# A minibinder against diflavin flavoprotein A 1: residue-level changes at the interface

## The target and its site

The target is diflavin flavoprotein A 1 from Planctomycetota, a member of a family of flavin-binding redox proteins; the sequence used may be one domain of it. The structures are computer models and the effects on binding are predictions from scoring the modelled interfaces; nothing here was measured.

Target sequence: MSDGNGTFRDAIAAVLGRTPSGLYILVAGDGDGEQTGMLASWVQQASFDPPAVTVAVNKSRYLNDWLGKSPQVVLNLLGESQKQFLGHFGRGFEPGEAAFDGIATTQATNGLPALTDALGYLEGNVTGQVDAGDHMVYVVEITAAGHGEALSSERPWVHIRKNGFSY

The binder is an 81-residue helical minibinder.

Starting binder sequence: QFEDLEDYMFSERYEVAMIIFDDFLEDGDAAEILEELDEEFVKFMIEVAKFEARRNGDDPEEVEDYKAFLQYVEAYLEAIQ

Co-folded model of the target and the binder:
Amino acid sequence: MSDGNGTFRDAIAAVLGRTPSGLYILVAGDGDGEQTGMLASWVQQASFDPPAVTVAVNKSRYLNDWLGKSPQVVLNLLGESQKQFLGHFGRGFEPGEAAFDGIATTQATNGLPALTDALGYLEGNVTGQVDAGDHMVYVVEITAAGHGEALSSERPWVHIRKNGFSY
Amino acid sequence: QFEDLEDYMFSERYEVAMIIFDDFLEDGDAAEILEELDEEFVKFMIEVAKFEARRNGDDPEEVEDYKAFLQYVEAYLEAIQ
Repeated sequence: MSDGNGTFRDAIAAVLGRTPSGLYILVAGDGDGEQTGMLASWVQQASFDPPAVTVAVNKSRYLNDWLGKSPQVVLNLLGESQKQFLGHFGRGFEPGEAAFDGIATTQATNGLPALTDALGYLEGNVTGQVDAGDHMVYVVEITAAGHGEALSSERPWVHIRKNGFSY
Repeated sequence: QFEDLEDYMFSERYEVAMIIFDDFLEDGDAAEILEELDEEFVKFMIEVAKFEARRNGDDPEEVEDYKAFLQYVEAYLEAIQ
């Protein structure tokens, strides 16, 4: 049996990889009129009162700077059939690019776009953050929600990996 | 080039490529997702698969999985030419 660093990481990778996560589109603004959406696969409920989730964002992404300027977000829950959002948002958008062209949206009460075709959306505010290493973990207090037509009838997308040290 | 890809390993684009790979392993098919992507992103996914196969070179099962995905995506690209 190997006792090296590789054996330690292999054991951790296998368990982390099998830990399921949902898929969301995280929408945020820069506080100056620009808005974007990005895929977020590490969203977890964190509190009933106040209702809250955590959202982990890779530190390399510019959205961390935006969340520091403007705490409002929308989280759009994706269902198994909604591969079009993965295609659309997966290309990645630079600041200033129109991230919602061709996407049906409604305006959330916090002023950000929400995806009308998602299973549902949550709107909230970042109220705290924790440095987890290569990701920043944001605590988001939820202030409102909207239901999509398929919220109760379609399975949410469940993402499972083989190796927890990669996406 | 692998150096360029290492700069992208934490990007949203790389994350999405890996999600598509994992979906392919579950379903044996990624055609519906690939149809939503532009050709440039599909080519990026080919480079991700090559990089990951090399990076995981001491795990034969993972290497075979990335090679299967690579063959699938390359066949898709050829079919839409």

The site combines several surfaces. Target residues Leu23, Met38, Leu39 and Leu86 form a greasy patch, with Gly87 and Gly90 beside it on a helix. Around them lie the basic residues Lys83, Arg61, Arg91 and Lys162, and the aromatic side chains of Trp157 and Tyr167. In the starting model, the binder's second helix covers much of this area: Val16 and Ile19 meet the greasy patch, while Glu15 reaches Ser41 and Arg61. Binder residues Glu61 and Asp65 pair with Lys162 from the last helix.

## Glu36Asp

Glu36 sits on the binder's third helix, against target Gln84. In the Glu36Asp variant, the interaction with the target is predicted to be preserved, and the running best stays as it is. The shorter Asp36 touches Gly87 instead of Gln84. Both side chains are acidic, so the edit mainly changes reach, and the neutral result suggests that reach matters little here.

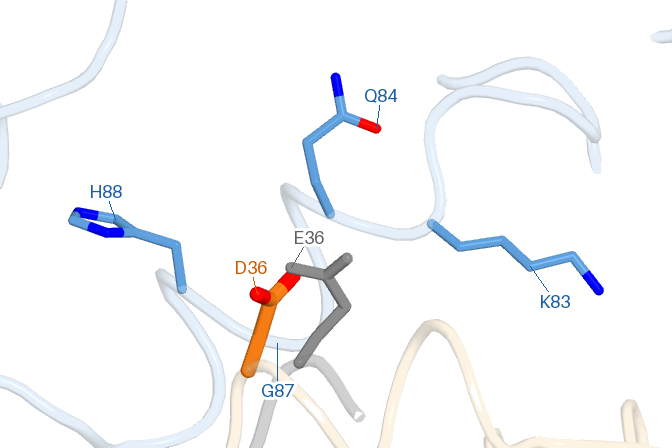
Close-up of Glu36Asp, with the old side chain in gray, the new one in orange and target residues Lys83, Gln84, Gly87 and His88 in blue. Here and below, any dashes link polar atoms that lie close in one sampled model; the text follows the consensus of the predictions, so the two can differ.

## Leu37Ala

Leu37 lies in the loop after the third helix, facing target Gly87. Once Leu37Ala is adopted, the binder is predicted to bind the target far more tightly, and the edit is carried forward. Ala37 still rests on Gly87, but with a much smaller side chain. Nearby, binder Ile33 now reaches Leu86, and Asp22 gains a hydrogen bond to His159. A plausible reading is that the bulk of leucine is poorly suited to this spot, where the target offers only a glycine.

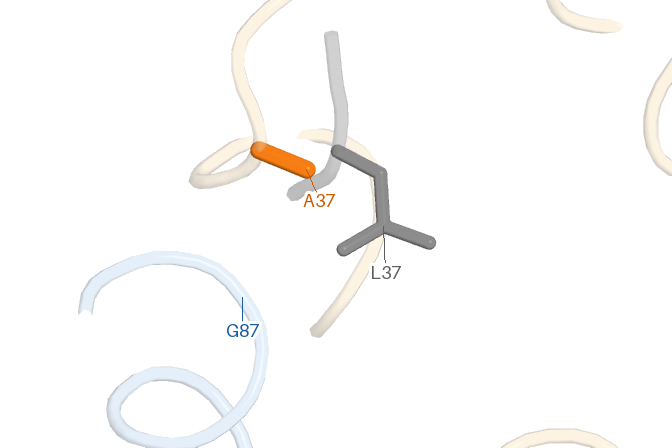
Close-up of Leu37Ala beside target residue Gly87.

## Glu12Gln

Glu12, near the start of the second helix, leans on target Met38 in the running best. The Glu12Gln mutation is predicted to spare affinity for the target, without improving on the running best, which is kept. Gln12 touches Met38 and Leu39, and its side chain hydrogen-bonds to the backbone of Leu39 and Phe89. Elsewhere, Glu15 loses its contact with Leu39 and Asp22 its hydrogen bond to His159. These losses may offset the new polar contacts.

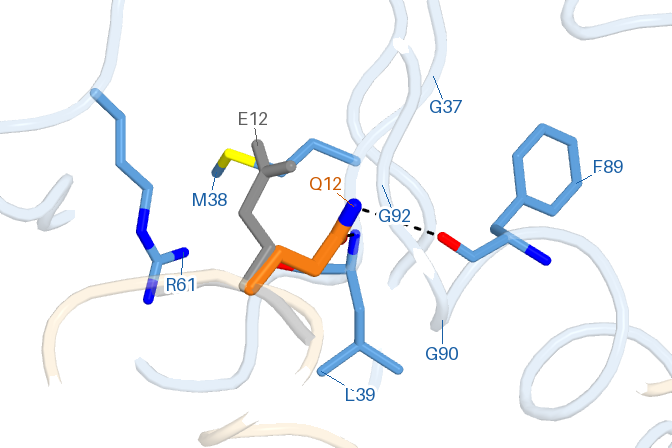
Close-up of Glu12Gln with target residues including Met38, Leu39, Arg61 and Phe89.

## Glu15Phe/Glu36Tyr

Glu15 is central to the second helix: it touches target Leu39 and Tyr167, hydrogen-bonds to Ser41 and forms a salt bridge with Arg61. In the Glu15Phe/Glu36Tyr variant, the interaction with the target is predicted to be weakened, so neither edit is kept. Phe15 still covers Leu39 and Tyr167 but loses both polar partners. Tyr36 retains Gln84 and Gly87 and adds His88. The loss probably reflects the missing polar contacts of Glu15, although the pair does not separate the two edits.

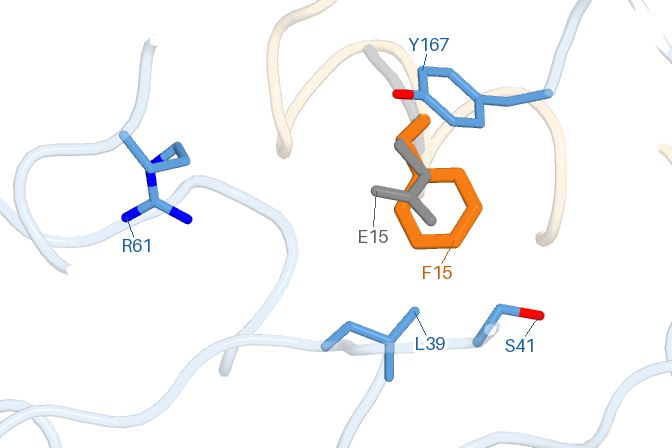
Close-up of Glu15Phe with target residues Leu39, Ser41, Arg61 and Tyr167.

## Glu15Val/Glu36His

The same two positions change again, this time to a small greasy residue and an imidazole. Once Glu15Val/Glu36His is adopted, the binder is predicted to bind the target far more loosely, and the running best stands. Val15 keeps only Tyr167, giving up Leu39, Ser41 and Arg61, while His36 keeps Gln84 but not Gly87. Valine is short and cannot form polar side-chain contacts, which may account for much of the drop; the share due to His36 is unknown.

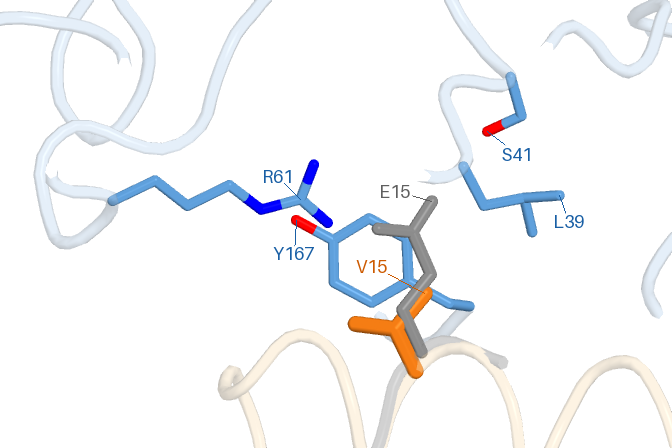
Close-up of Glu15Val with target residues Leu39, Ser41, Arg61 and Tyr167.

## Glu15Asp/Glu36Asp

Here both glutamates are shortened by one carbon, with their charge retained. The Glu15Asp/Glu36Asp mutation is predicted to compromise affinity for the target severely, and it is set aside. Asp15 keeps the salt bridge with Arg61 and the contact with Tyr167, but loses Leu39 and the hydrogen bond to Ser41. Charge alone therefore seems insufficient at position 15; the length of glutamate may matter too.

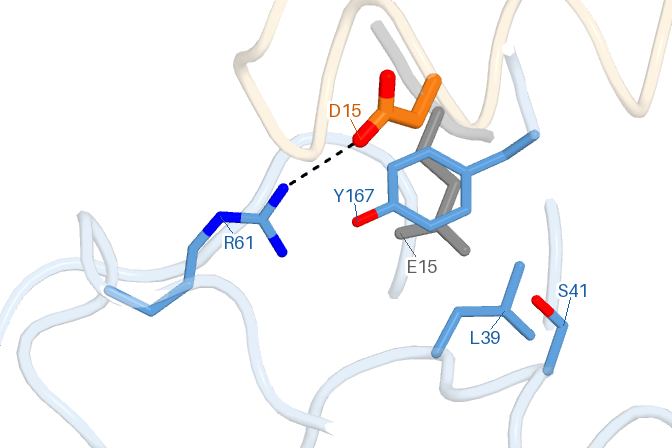
Close-up of Glu15Asp with target residues Leu39, Ser41, Arg61 and Tyr167.

## Glu36Asp in the Leu37Ala background

Glu36Asp is now tested alone beside Ala37. In this variant, the interaction with the target is predicted to be preserved, with no gain to carry forward. Asp36 keeps the contacts of Glu36 with Gln84 and Gly87, consistent with the unchanged result. Since this edit alone costs nothing appreciable, the severe loss in the preceding design points to Glu15Asp, or to the two edits acting together.

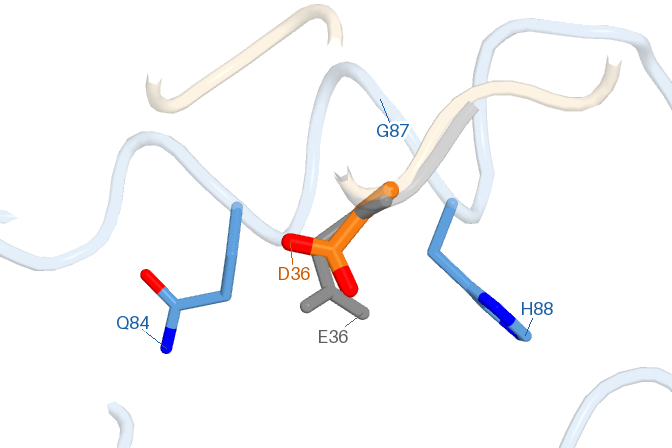
Close-up of Glu36Asp with target residues Gln84, Gly87 and His88.

## Ile33Glu/Glu36Lys

Ile33 lies one turn before position 36 on the third helix and touches target Lys83 and Leu86. Once Ile33Glu/Glu36Lys is adopted, the binder is predicted to bind the target about as before, and the running best does not change. Glu33 stays on Lys83 but leaves Leu86; Lys36 keeps Gln84 and Gly87 and adds His88. An acidic residue beside Lys83 is a reasonable charge match, which may compensate for the lost greasy contact.

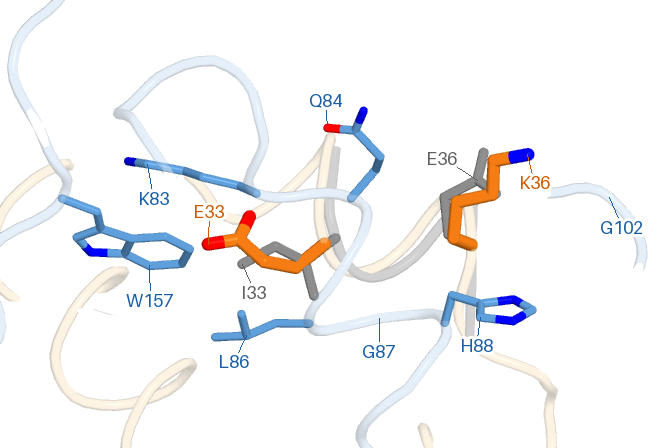
Close-up of Ile33Glu/Glu36Lys with target residues including Lys83, Gln84, Leu86, Gly87 and His88.

## Phe10Asn/Glu36Ala

Phe10, on the short first helix, lies against target Asn58, and its backbone hydrogen-bonds to Arg61. The Phe10Asn/Glu36Ala mutation is predicted to boost affinity for the target, and both edits are carried forward. Asn10 adds a side-chain hydrogen bond to Asn58, while its backbone now bonds to Ser60 as well as Arg61. Ala36 still touches Gln84 and Gly87. A polar side chain is a sensible partner for Asn58, but the design does not show which edit brings the gain.

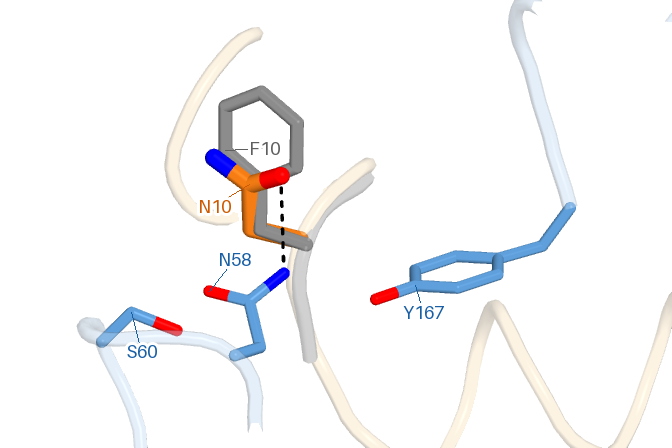
Close-up of Phe10Asn with target residues Asn58, Ser60 and Tyr167.

## Glu15His

Position 15 is now changed alone. In the Glu15His variant, the interaction with the target is predicted to be preserved, and Glu15 is retained. His15 keeps Leu39, Tyr167 and the hydrogen bond to Ser41, losing only the salt bridge with Arg61. The contacts it shares with glutamate may be enough to hold the interface.

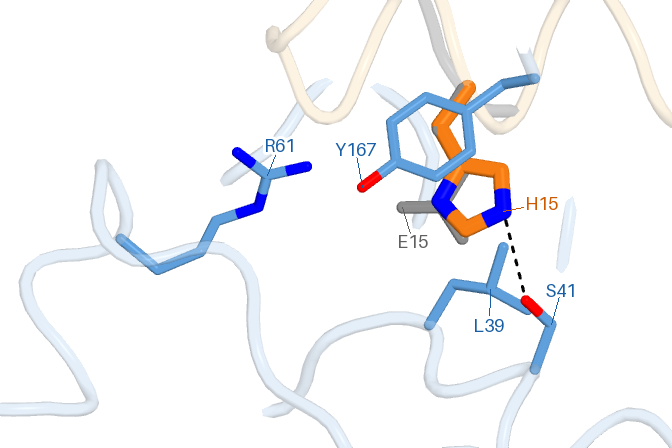
Close-up of Glu15His with target residues Leu39, Ser41, Arg61 and Tyr167.

## Glu15Arg/Glu32Ser

Arginine reverses the charge at position 15, while Glu32, at the edge of the interface, becomes a small polar residue. Once Glu15Arg/Glu32Ser is adopted, the binder is predicted to bind the target more loosely, and the running best is retained. Arg15 hydrogen-bonds to Ser41 and to the backbone of Leu39, yet no longer packs against the Leu39 side chain. Ser32 makes only marginal contact, as Glu32 did. Placing a positive charge near target Arg61 is a likely cost, though the edits are not separated.

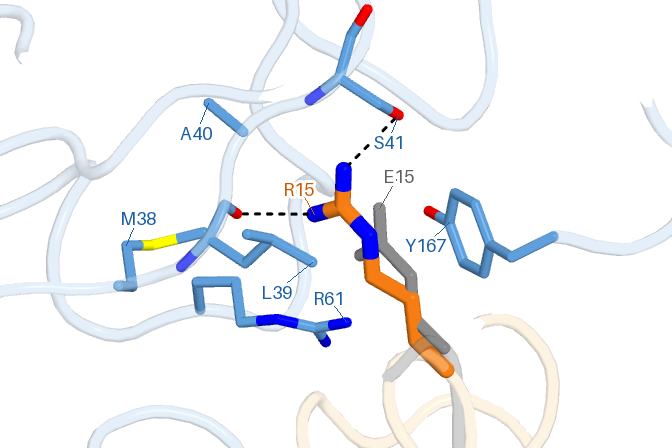
Close-up of Glu15Arg with target residues including Leu39, Ser41, Arg61 and Tyr167.

## Met9Gln/Tyr14Arg

Met9 only grazes target Tyr167, whereas Tyr14, on the second helix, rests firmly against it. The Met9Gln/Tyr14Arg mutation is predicted to compromise affinity for the target, and neither edit is kept. Gln9 grazes Tyr167 much as Met9 did, but Arg14 has only slight contact with Tyr167 and Ser166. Losing the contact between two aromatic residues is the likelier cause, but the pair leaves this unproven.

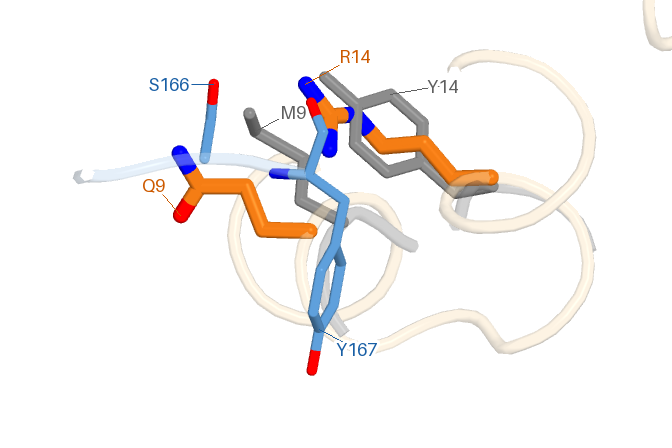
Close-up of Met9Gln/Tyr14Arg with target residues Ser166 and Tyr167.

## Ser11Gly

Ser11 occupies the loop before the second helix, at the margin of target Arg61. In the Ser11Gly variant, the interaction with the target is predicted to be weakened, so serine remains. Gly11 has the same marginal contact, but binder Arg13 loses its hydrogen bond to the backbone of Arg91. Glycine is more flexible than serine, which may leave the neighbouring residues less well held.

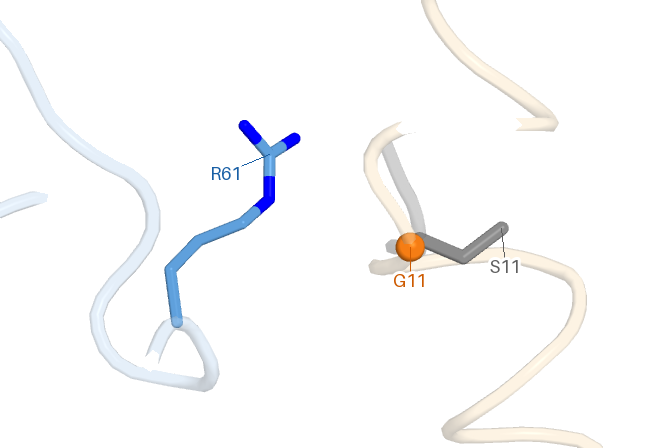
Close-up of Ser11Gly with target residue Arg61.

## Ile33Gln

In the running best, Ile33 touches target Lys83. Once Ile33Gln is adopted, the binder is predicted to bind the target as before, and isoleucine stays. Gln33 retains Lys83, although Asp23 loses its packing there and Glu62 its salt bridge with Lys162. The surface around Lys83 apparently accepts a polar side chain as readily as a greasy one.

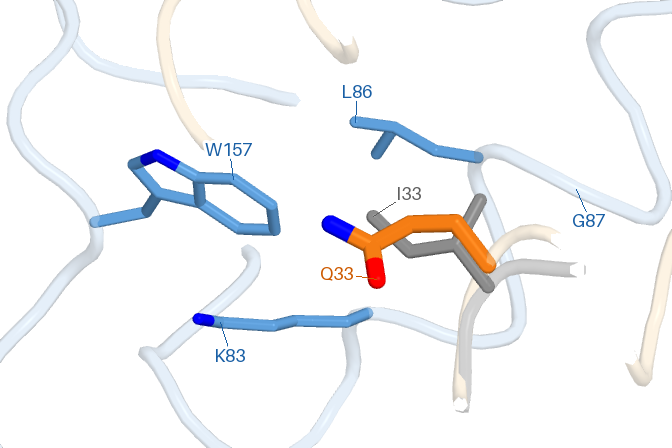
Close-up of Ile33Gln with target residues Lys83, Leu86, Gly87 and Trp157.

## Leu25Val/Asp38Ser

Leu25 is peripheral, just reaching target Lys162, while Asp38, in the loop after the third helix, forms a salt bridge with Arg91. The Leu25Val/Asp38Ser mutation is predicted to spare affinity for the target, leaving the running best in place. Val25 has no lasting contact, and Ser38 has only a faint one with Arg91. The lost salt bridge thus appears to contribute little, perhaps because such charges are exposed to water.

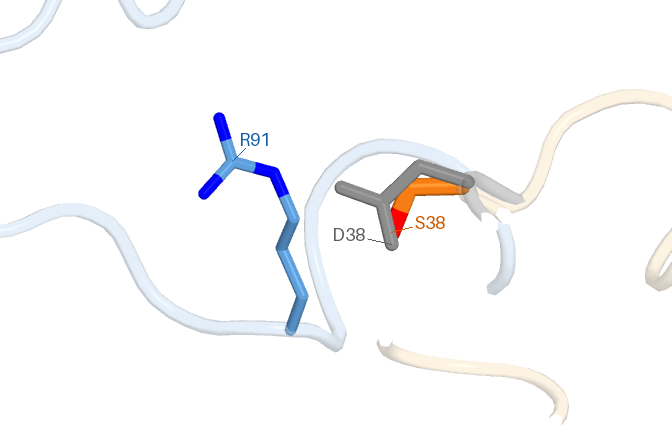
Close-up of Asp38Ser with target residue Arg91.

## Asn10Gly

This edit removes the side chain of Asn10, and with it the hydrogen bond to target Asn58. In the Asn10Gly variant, the interaction with the target is predicted to be preserved, and Asn10 is kept. The backbone of Gly10 bonds to Asn58, Ser60 and Arg61, which may make up for the missing side chain.

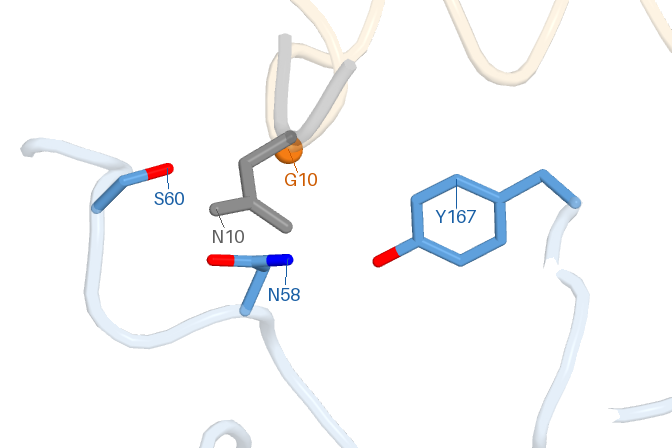
Close-up of Asn10Gly with target residues Asn58, Ser60 and Tyr167.

## The final design

The overall best is the starting binder with Phe10Asn, Glu36Ala and Leu37Ala, predicted to bind far more tightly than the start.

Final binder sequence: QFEDLEDYMNSERYEVAMIIFDDFLEDGDAAEILEAADEEFVKFMIEVAKFEARRNGDDPEEVEDYKAFLQYVEAYLEAIQ

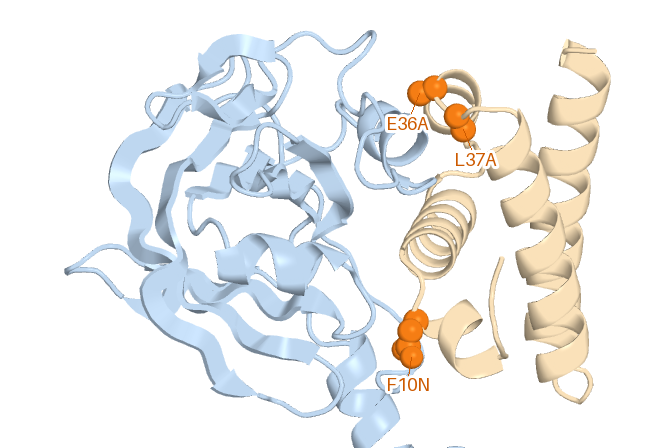
The whole final complex, with the target in pale blue, the binder in pale orange and the side chains that differ from the start as orange spheres.

## What this target wants from a binder

The predictions favor a small residue at position 37, against target Gly87: Leu37Ala, tested alone, gives the clearest gain. Position 15 is the most demanding. It wants a side chain that can both cover Leu39 and hydrogen-bond to Ser41; glutamate and histidine do so, whereas the designs with phenylalanine, valine, aspartate or arginine lose one or both contacts and fare worse, though each carried a second edit. The salt bridge with Arg61 seems neither sufficient nor essential.

An aromatic residue at position 14 appears to suit Tyr167, and serine is preferable to glycine at position 11. At position 10, backbone hydrogen bonds to the strand and loop around Asn58 and Arg61 seem to matter more than the side chain, since glycine does as well as asparagine; whether replacing Phe10 helped by itself remains open.

Other positions are forgiving. Position 12 accepts glutamate or glutamine, and position 33 accepts isoleucine or glutamine, probably glutamate too. Position 36 tolerates aspartate and apparently lysine or alanine, so its charge is not critical. The salt bridge from Asp38 to Arg91 looks dispensable. What to avoid, on these predictions, is bulk against Gly87, a short or positively charged residue at position 15, and the loss of the aromatic ring facing Tyr167.